The target was a DUF5615 domain-containing protein from Haloferacales: MFGEFTEDAELLAWCGEHGVALMTNNARDFEELHREIDHAGLLLYYDQNRPDEDPEGLARVVDEVFTQYGATDIENEVVDLDEWYDWLHG

The starting binder was a nanobody: EVQLVESGGGVVQPGGSLRLSCAASGFSFRTSFMYWYRQAAGIERELIARILPNDFSDYVDSVKGRFTISRDNSENTMYLQMNSLRAEDTGLYYCAARFYDFSGGGREQYWGQGTLVTVSS

Folding the sequences together gives this model.
Amino acid sequence: MFGEFTEDAELLAWCGEHGVALMTNNARDFEELHREIDHAGLLLYYDQNRPDEDPEGLARVVDEVFTQYGATDIENEVVDLDEWYDWLHG
Amino acid sequence: EVQLVESGGGVVQPGGSLRLSCAASGFSFRTSFMYWYRQAAGIERELIARILPNDFSDYVDSVKGRFTISRDNSENTMYLQMNSLRAEDTGLYYCAARFYDFSGGGREQYWGQGTLVTVSS
Repeated sequence: MFGEFTEDAELLAWCGEHGVALMTNNARDFEELHREIDHAGLLLYYDQNRPDEDPEGLARVVDEVFTQYGATDIENEVVDLDEWYDWLHG
Repeated sequence: EVQLVESGGGVVQPGGSLRLSCAASGFSFRTSFMYWYRQAAGIERELIARILPNDFSDYVDSVKGRFTISRDNSENTMYLQMNSLRAEDTGLYYCAARFYDFSGGGREQYWGQGTLVTVSS
């Protein structure tokens, strides 16, 4: 395997050790890992074009998530950024 | 496995009250948006209330002031307190959640089986 999968595991673990949530649109690669590895939060967005099309909007969403939760409230949790985006901009 | 199980429906007279519950499992409840929908005979299922992970809530006009949505993250349970019930509130009430479903390969909306509320004299 172990190349890309191992690198994802190392990234998620590093994020957890440093108290940093991991933001990605590649949910498939993290499906098993997020349950097996302690982490500081997995922030998912589905629309891969969103960072380019509305970077300020995405930044506001991330800021709102951390305003509402605090760092420890999303440990080992998955957060749907697209749902937050729809709420903030809807 | 994602499960949403509604309970608390029943028969009640106009002006009465009911409290619905939605027990959730199999996903990150604490970080999910949760929803109540209802479906009366002959019409499409309609959103009536939603509650955000930060407990902010909003409602359609027809239930504002009468219904209150709430959540208890320690019990993975959402509630709908329904007061001043009217005949037009009769229907099948569903809880729903939207989130990224790893096994489904994308964002999905999940539904419970529904709980029946009948408001009748």

The site combined acidic target residues, including Glu31, Asp73, Glu77, Asp80 and Glu83, with the aromatic rings of Tyr46, Tyr69, Trp84 and Trp87. Numbering runs sequentially along each chain, without an antibody scheme. All structures and binding outcomes here were computed predictions, and none was measured.

## Candidate 1

The first candidate changed binder threonine 31 to valine in CDR1 and leucine 52 to asparagine in CDR2. Neither old residue had assignable contacts, because the starting nanobody could not be placed reliably.

The pair was predicted to bind better, and this design became the parent, the basis for further replacements. Val31 lay against target Tyr69 and Glu77, and Asn52 against target Trp84 and Trp87. Valine, with a methyl in place of threonine's hydroxyl, may have suited the tyrosine ring, though either replacement could have been responsible.

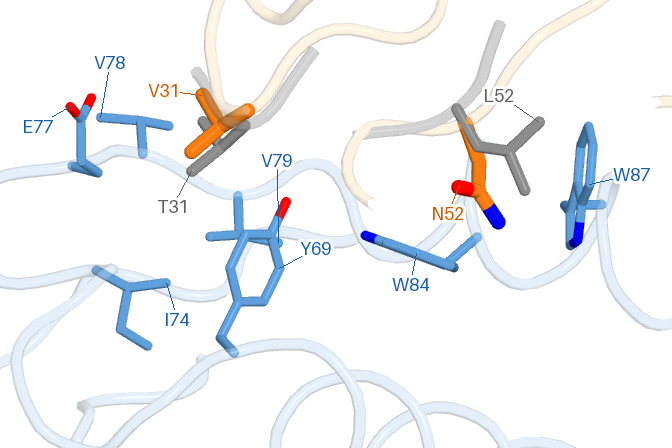
Threonine 31 to valine and leucine 52 to asparagine near target Tyr69, Glu77, Trp84 and Trp87, with old side chains gray, new ones orange and target residues blue. These views use one predicted model apiece and draw its polar contacts as dashes; the text counts only contacts that most of the models share.

## Candidate 2

Arginine 30 to asparagine was paired with tyrosine 100 to asparagine in CDR3. Arg30 had formed a salt bridge with target Glu77 and a hydrogen bond to the Asp73 backbone, while Tyr100 had touched target Ala27, Leu44 and Tyr46.

Predicted binding hardly changed, and the parent stayed. Asn30 only grazed the target, but Asn100 hydrogen-bonded to target Tyr46, perhaps offsetting the loss.

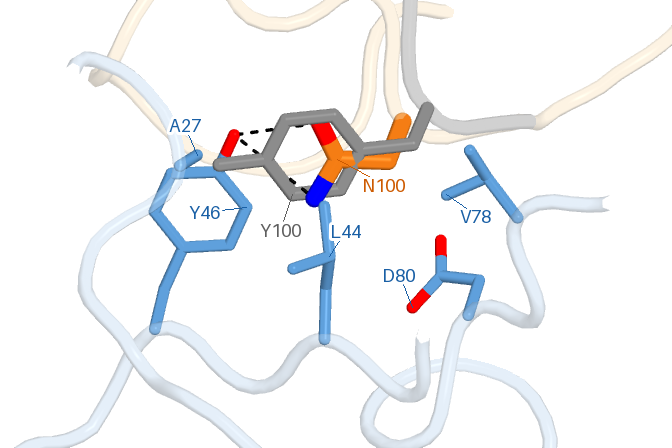
Tyrosine 100 to asparagine beside target Ala27, Leu44 and Tyr46.

## Candidate 3

This candidate combined valine 31 to threonine with two CDR3 replacements, phenylalanine 102 to leucine and arginine 107 to serine. Val31 had touched target Tyr69 and Glu77, and Phe102 target Ala27, Glu31, His34, Leu44 and Val78. Arg107 had formed salt bridges with target Asp80, Glu83 and Asp86.

It was predicted to bind worse and was dropped. No reliable complex emerged, but removing a positive charge beside an acidic cluster was one plausible cause.

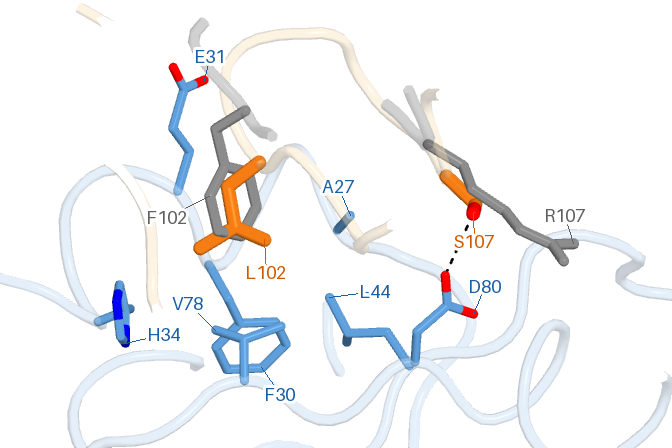
Phenylalanine 102 to leucine and arginine 107 to serine near target His34, Leu44 and Asp80.

## Candidate 4

Next came asparagine 52 to isoleucine, arginine 98 to lysine and arginine 107 to isoleucine. Asn52 had met the two target tryptophans, Arg98 in CDR3 had paired with target Glu83, and Arg107 had engaged the acidic cluster.

Predicted binding was far worse, so the parent remained. The binder's position became uncertain. Branched, nonpolar isoleucine may have fitted poorly at either site.

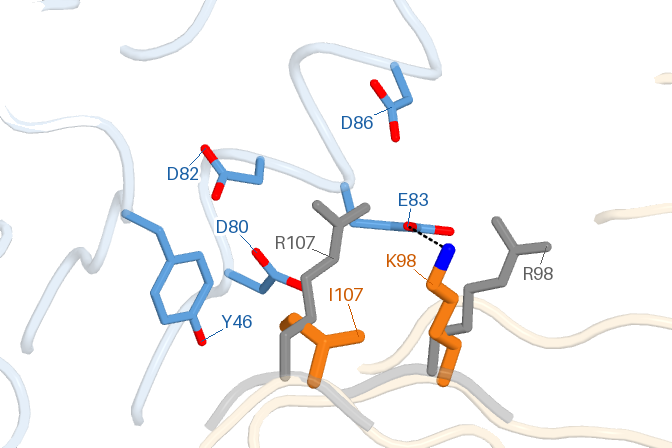
Arginine 107 to isoleucine and arginine 98 to lysine near target Asp80, Glu83 and Asp86.

## Candidate 5

Two CDR3 residues changed, phenylalanine 99 to asparagine and serine 103 to tyrosine. They had only brushed target Asp80 and Glu31, respectively.

Predicted to bind better, this candidate became the parent. Tyr103 rested against target Arg28 and Glu31 and hydrogen-bonded to the latter, while Asn99 made no lasting contact. Binder Phe56 and Asp58 reached target Trp87, although Arg98 and Arg107 lost their salt bridges to target Glu83. Tyrosine's longer reach may have helped, but its effect was not isolated.

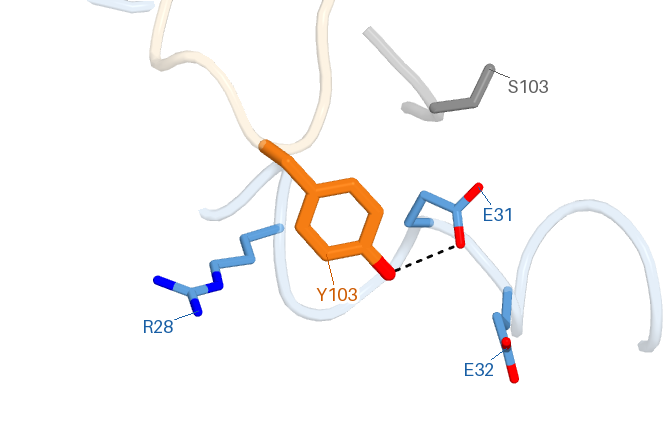
Serine 103 to tyrosine near target Arg28 and Glu31, with the old binder laid onto the new pose.

## Candidate 6

Arginine 50 to tyrosine in CDR2 accompanied tyrosine 103 to histidine. Arg50 had leaned on target Trp87, and Tyr103 on target Arg28 and Glu31.

The result was predicted to bind far worse and was set aside. Tyr50 hydrogen-bonded to target Trp87, but binder Asn52 lost both tryptophans and Asp58 lost Trp87. His103 kept target Glu31 but not Arg28. The new hydrogen bond apparently could not repay the lost packing.

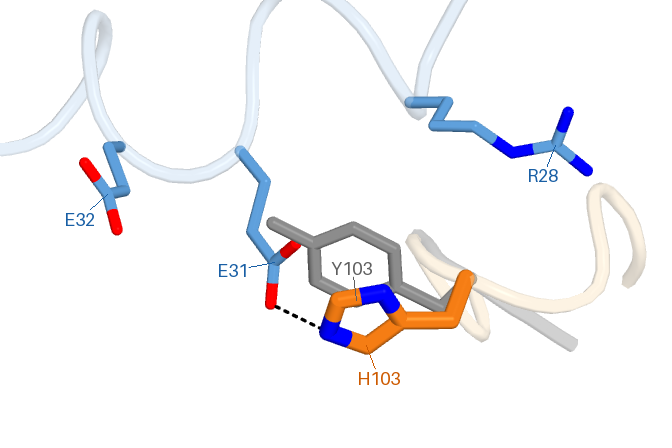
Tyrosine 103 to histidine beside target Arg28, Glu31 and Glu32.

## Candidate 7

The replacements were proline 53 to alanine in CDR2 and phenylalanine 102 to isoleucine. Pro53 had sat against target Tyr69 and Trp84, and Phe102 against the patch around target His34 and Leu44.

Binding was predicted to be worse, leaving the parent in place. Ala53 barely reached proline's partners, and Ile102 merely grazed target Arg35. Binder Tyr103 also lost target Glu31, and Arg107 its bridge to target Asp86, suggesting that both loops had loosened.

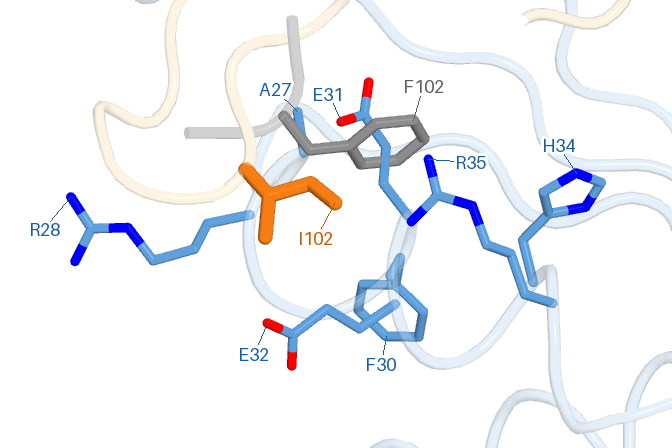
Phenylalanine 102 to isoleucine near target Glu31, His34 and Arg35.

## Candidate 8

This candidate changed arginine 30 to isoleucine, asparagine 54 to lysine and tyrosine 100 to phenylalanine. Arg30 had held target Asp73 and Glu77, Asn54 in CDR2 had hydrogen-bonded to target Gln68, and Tyr100 had touched target Ala27, Leu44 and Tyr46.

It was predicted to bind about as well as the parent, which was kept. Ile30 retained only packing against target Glu77. Lys54 bonded to the target's Gln68 backbone and touched Tyr69, while Phe100 added target Tyr45 and Asp80. Gains and losses may have cancelled.

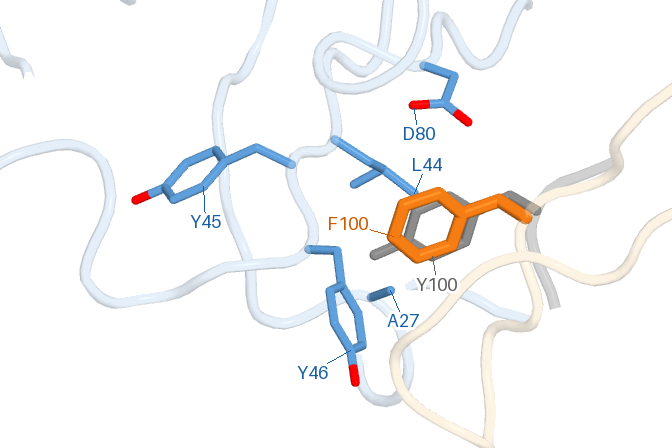
Tyrosine 100 to phenylalanine among target Leu44, Tyr45, Tyr46 and Asp80.

## Candidate 9

Phenylalanine 56 to tyrosine in CDR2 came with arginine 107 to lysine. Phe56 had touched target Trp87, and Arg107 had bridged to target Asp80 and Asp86.

Predicted binding was essentially unchanged, and neither replacement was kept. Tyr56 still met target Trp87, while Lys107 lay against target Tyr46 and Asp80 without salt bridges. A long, positive side chain may have sufficed there.

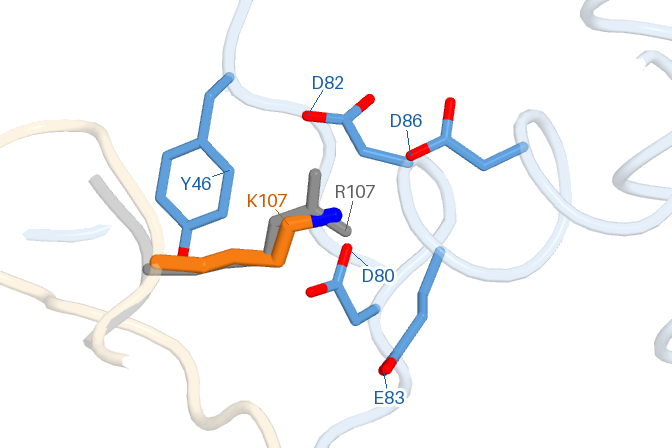
Arginine 107 to lysine beside target Tyr46, Asp80 and Asp86.

## Candidate 10

Arginine 107 to lysine returned, now with asparagine 52 to tyrosine. Arg107 had faced the acidic cluster, and Asn52 target Trp84 and Trp87.

This pair was predicted to bind far worse, gave no dependable pose and was discarded. Since Lys107 had just been tolerated, suspicion fell on Tyr52, whose ring probably crowded the tryptophans.

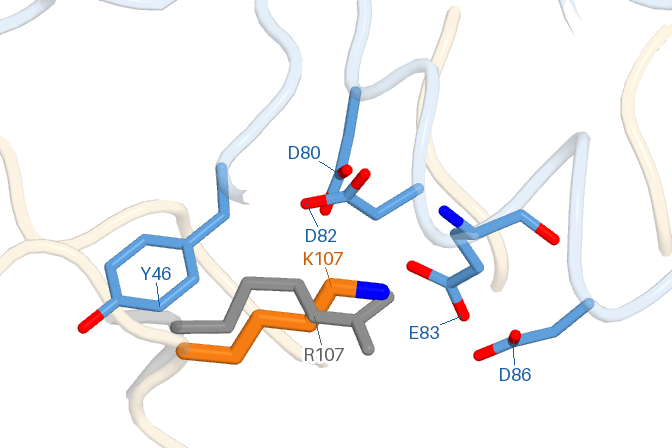
Arginine 107 to lysine near target Asp80, Asp82 and Glu83.

## Candidate 11

Arginine 30 to serine joined phenylalanine 102 to leucine and arginine 107 to serine. Arg30 had paired with target Glu77, Phe102 had covered the target's Leu44 patch, and Arg107 had paired with target Asp80 and Asp86.

The prediction was for far worse binding, and the parent stood. Contacts could not be assigned, but losing two arginines plausibly weakened attraction to this acidic surface.

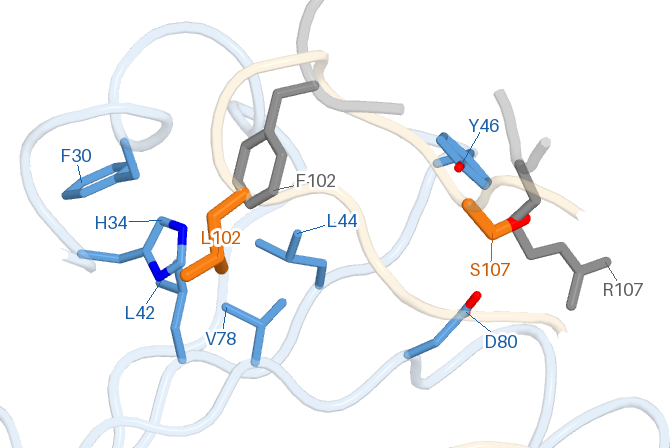
Phenylalanine 102 to leucine and arginine 107 to serine, laid onto the parent's pose near target Leu44, Tyr46 and Asp80.

## Candidate 12

Here the replacements were arginine 30 to serine, valine 31 to threonine and asparagine 54 to proline. Together, the old residues had contacted target Gln68, Tyr69, Asp73 and Glu77.

Predicted to bind far worse, the candidate was abandoned. It could not be positioned with confidence. Lost polar bonds, a more polar residue 31 or proline's backbone constraint could each have contributed.

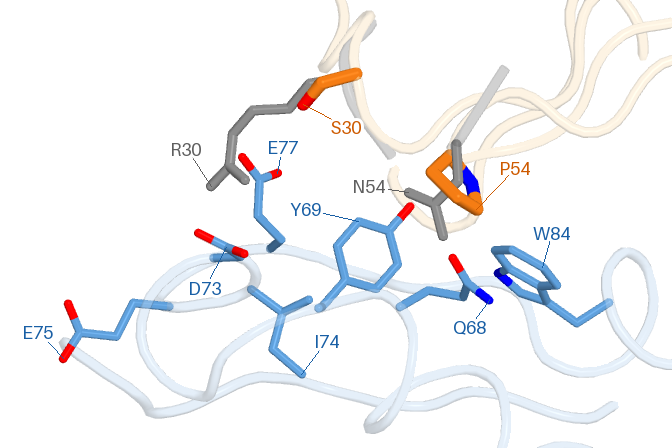
Arginine 30 to serine and asparagine 54 to proline, laid onto the parent's pose near target Gln68, Asp73 and Glu77.

## Candidate 13

Arginine 30 to tyrosine was combined with serine 57 to threonine in CDR2. Arg30 had engaged target Asp73 and Glu77, whereas Ser57 had scarcely reached target Trp87.

The candidate was predicted to bind far worse and was not retained. Yet Tyr30 hydrogen-bonded to both of arginine's partners, and Thr57 remained marginal. The salt bridge was gone, but candidates 2 and 8 had tolerated that loss, so the contacts did not explain the result.

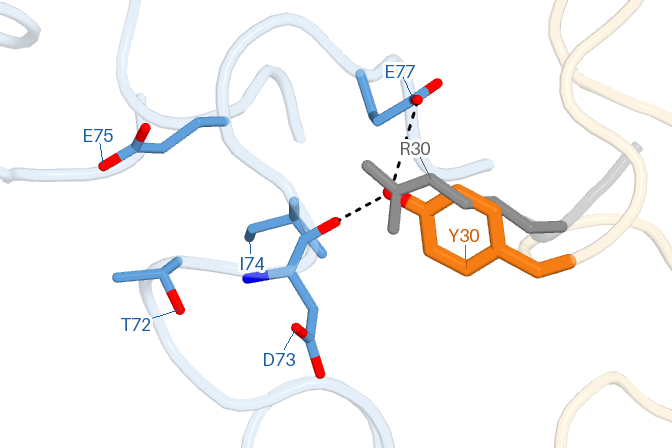
Arginine 30 to tyrosine beside target Asp73 and Glu77.

## Candidate 14

Each loop received an aromatic residue: valine 31 to tyrosine, proline 53 to phenylalanine and aspartate 101 to tryptophan. Val31 and Pro53 had shared target Tyr69, and Asp101 had skimmed target Tyr46.

Far worse binding was predicted, and the parent was kept. No credible arrangement emerged, possibly because the rings overfilled spaces suited to small residues.

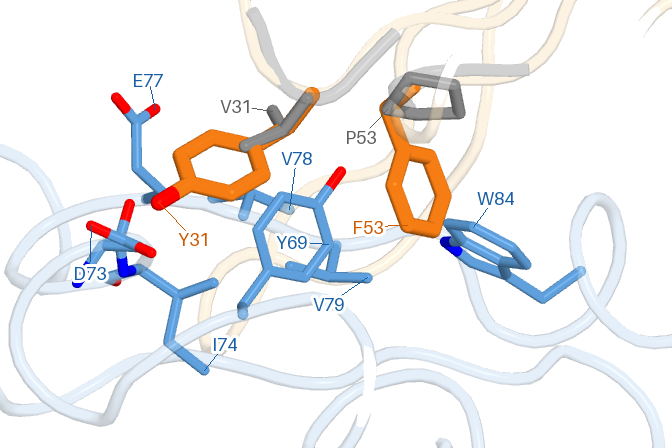
Proline 53 to phenylalanine and valine 31 to tyrosine, laid onto the parent's pose near target Tyr69, Glu77 and Trp84.

## Candidate 15

This candidate changed asparagine 52 to aspartate and arginine 98 to tyrosine. Asn52 had touched target Trp84 and Trp87, and Arg98 target Glu83.

It was predicted to bind worse and went no further. Asp52 hydrogen-bonded to target Trp87 but left Trp84, while Tyr98 still met target Glu83. Binder Phe56 and Phe102 also lost packing. Both replacements made the binder more negative, which probably suited the acidic site poorly.

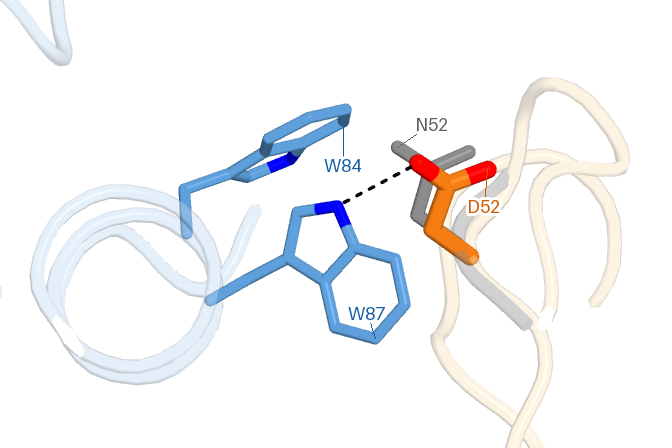
Asparagine 52 to aspartate beside target Trp84 and Trp87.

## Candidate 16

Asparagine 54 to lysine, phenylalanine 56 to alanine and phenylalanine 102 to leucine came together. Asn54 had bonded to target Gln68, Phe56 had touched target Trp87, and Phe102 had covered the target's Leu44 patch.

The combination was predicted to bind far better and became the parent. Lys54 bonded to the target's Gln68 backbone, touched Tyr69 and formed a salt bridge with Asp73, which binder Arg30 now also bridged. Ala56 still reached target Trp87, and Leu102 lay against target Glu31 and Arg35, although Tyr103 lost its hydrogen bond. The added charge pairing may have helped, but Lys54 had brought no net gain in candidate 8, so the benefit seemed to depend on the accompanying replacements.

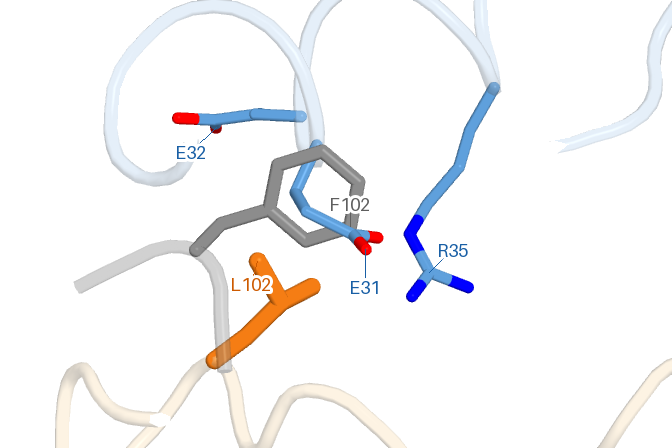
Phenylalanine 102 to leucine near target Glu31, Glu32 and Arg35, with the old binder laid onto the new pose.

## Candidate 17

Phenylalanine 33 to leucine in CDR1 was paired with asparagine 52 to aspartate. Both old residues had lain against target Trp84 and Trp87, and Phe33 also against target Glu83.

Predicted binding became far worse, and the parent remained. Leu33 kept the same partners, but Asp52 again bonded to target Trp87 while losing Trp84. Binder Lys54 lost its salt bridge, Ala56 lost target Trp87, and Leu102 lost target Glu31. The repeated pattern suggested that a charge at position 52 was unfavorable, although aspartate was never tested alone.

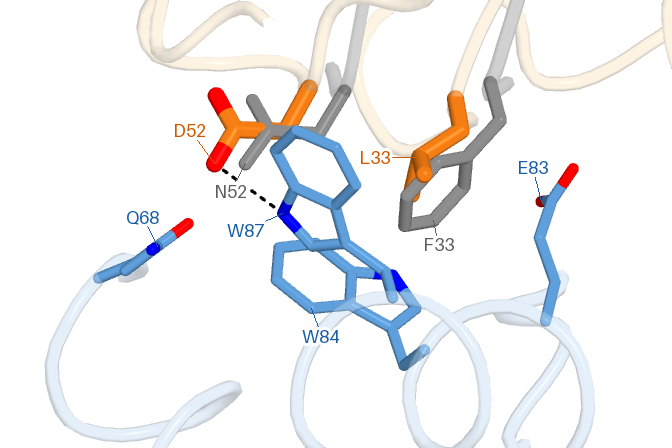
Phenylalanine 33 to leucine and asparagine 52 to aspartate near target Glu83, Trp84 and Trp87.

## What the predictions favored

The best design overall was candidate 16: EVQLVESGGGVVQPGGSLRLSCAASGFSFRVSFMYWYRQAAGIERELIARINPKDASDYVDSVKGRFTISRDNSENTMYLQMNSLRAEDTGLYYCAARNYDLYGGGREQYWGQGTLVTVSS

It carried Val31, Asn52, Lys54, Ala56, Asn99, Leu102 and Tyr103 as replacements. It was predicted to bind far better than the start, with moderate confidence in the modelled interface.

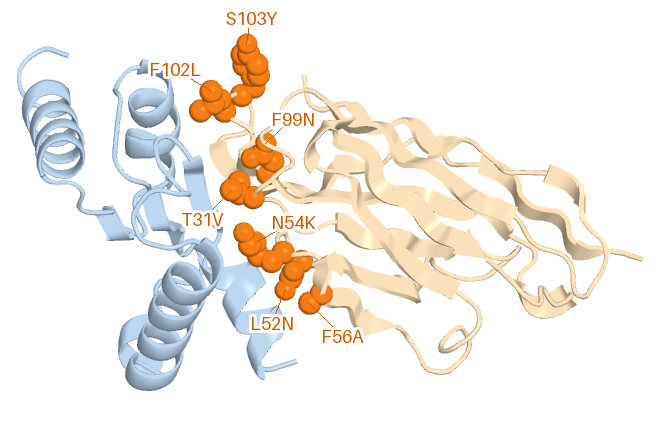
The final complex, with the target pale blue, the binder pale orange and side chains that differ from the start as orange spheres.

The predictions favored close packing against the target's aromatic residues. Compact binder Val31 met target Tyr69, while binder Phe33, Arg50, neutral Asn52 and Pro53 covered the target's Trp84 and Trp87 pair, with alanine sufficient at position 56. Long, positive side chains suited the surrounding acids: Arg30 and Lys54 at target Asp73, Arg30 also at target Glu77, and Arg107 at target Asp80, where lysine was tolerated. Binder Tyr100 and Leu102 covered the helix bearing target Glu31, and position 100 accepted varied side chains.

The predictions disfavored designs with large rings at binder positions 31 and 53, a bulky or acidic residue at 52, or no positive charge at 107. New hydrogen bonds did not rescue designs that lost packing on the target tryptophans. Because every candidate combined replacements, these preferences for individual positions remained inferences.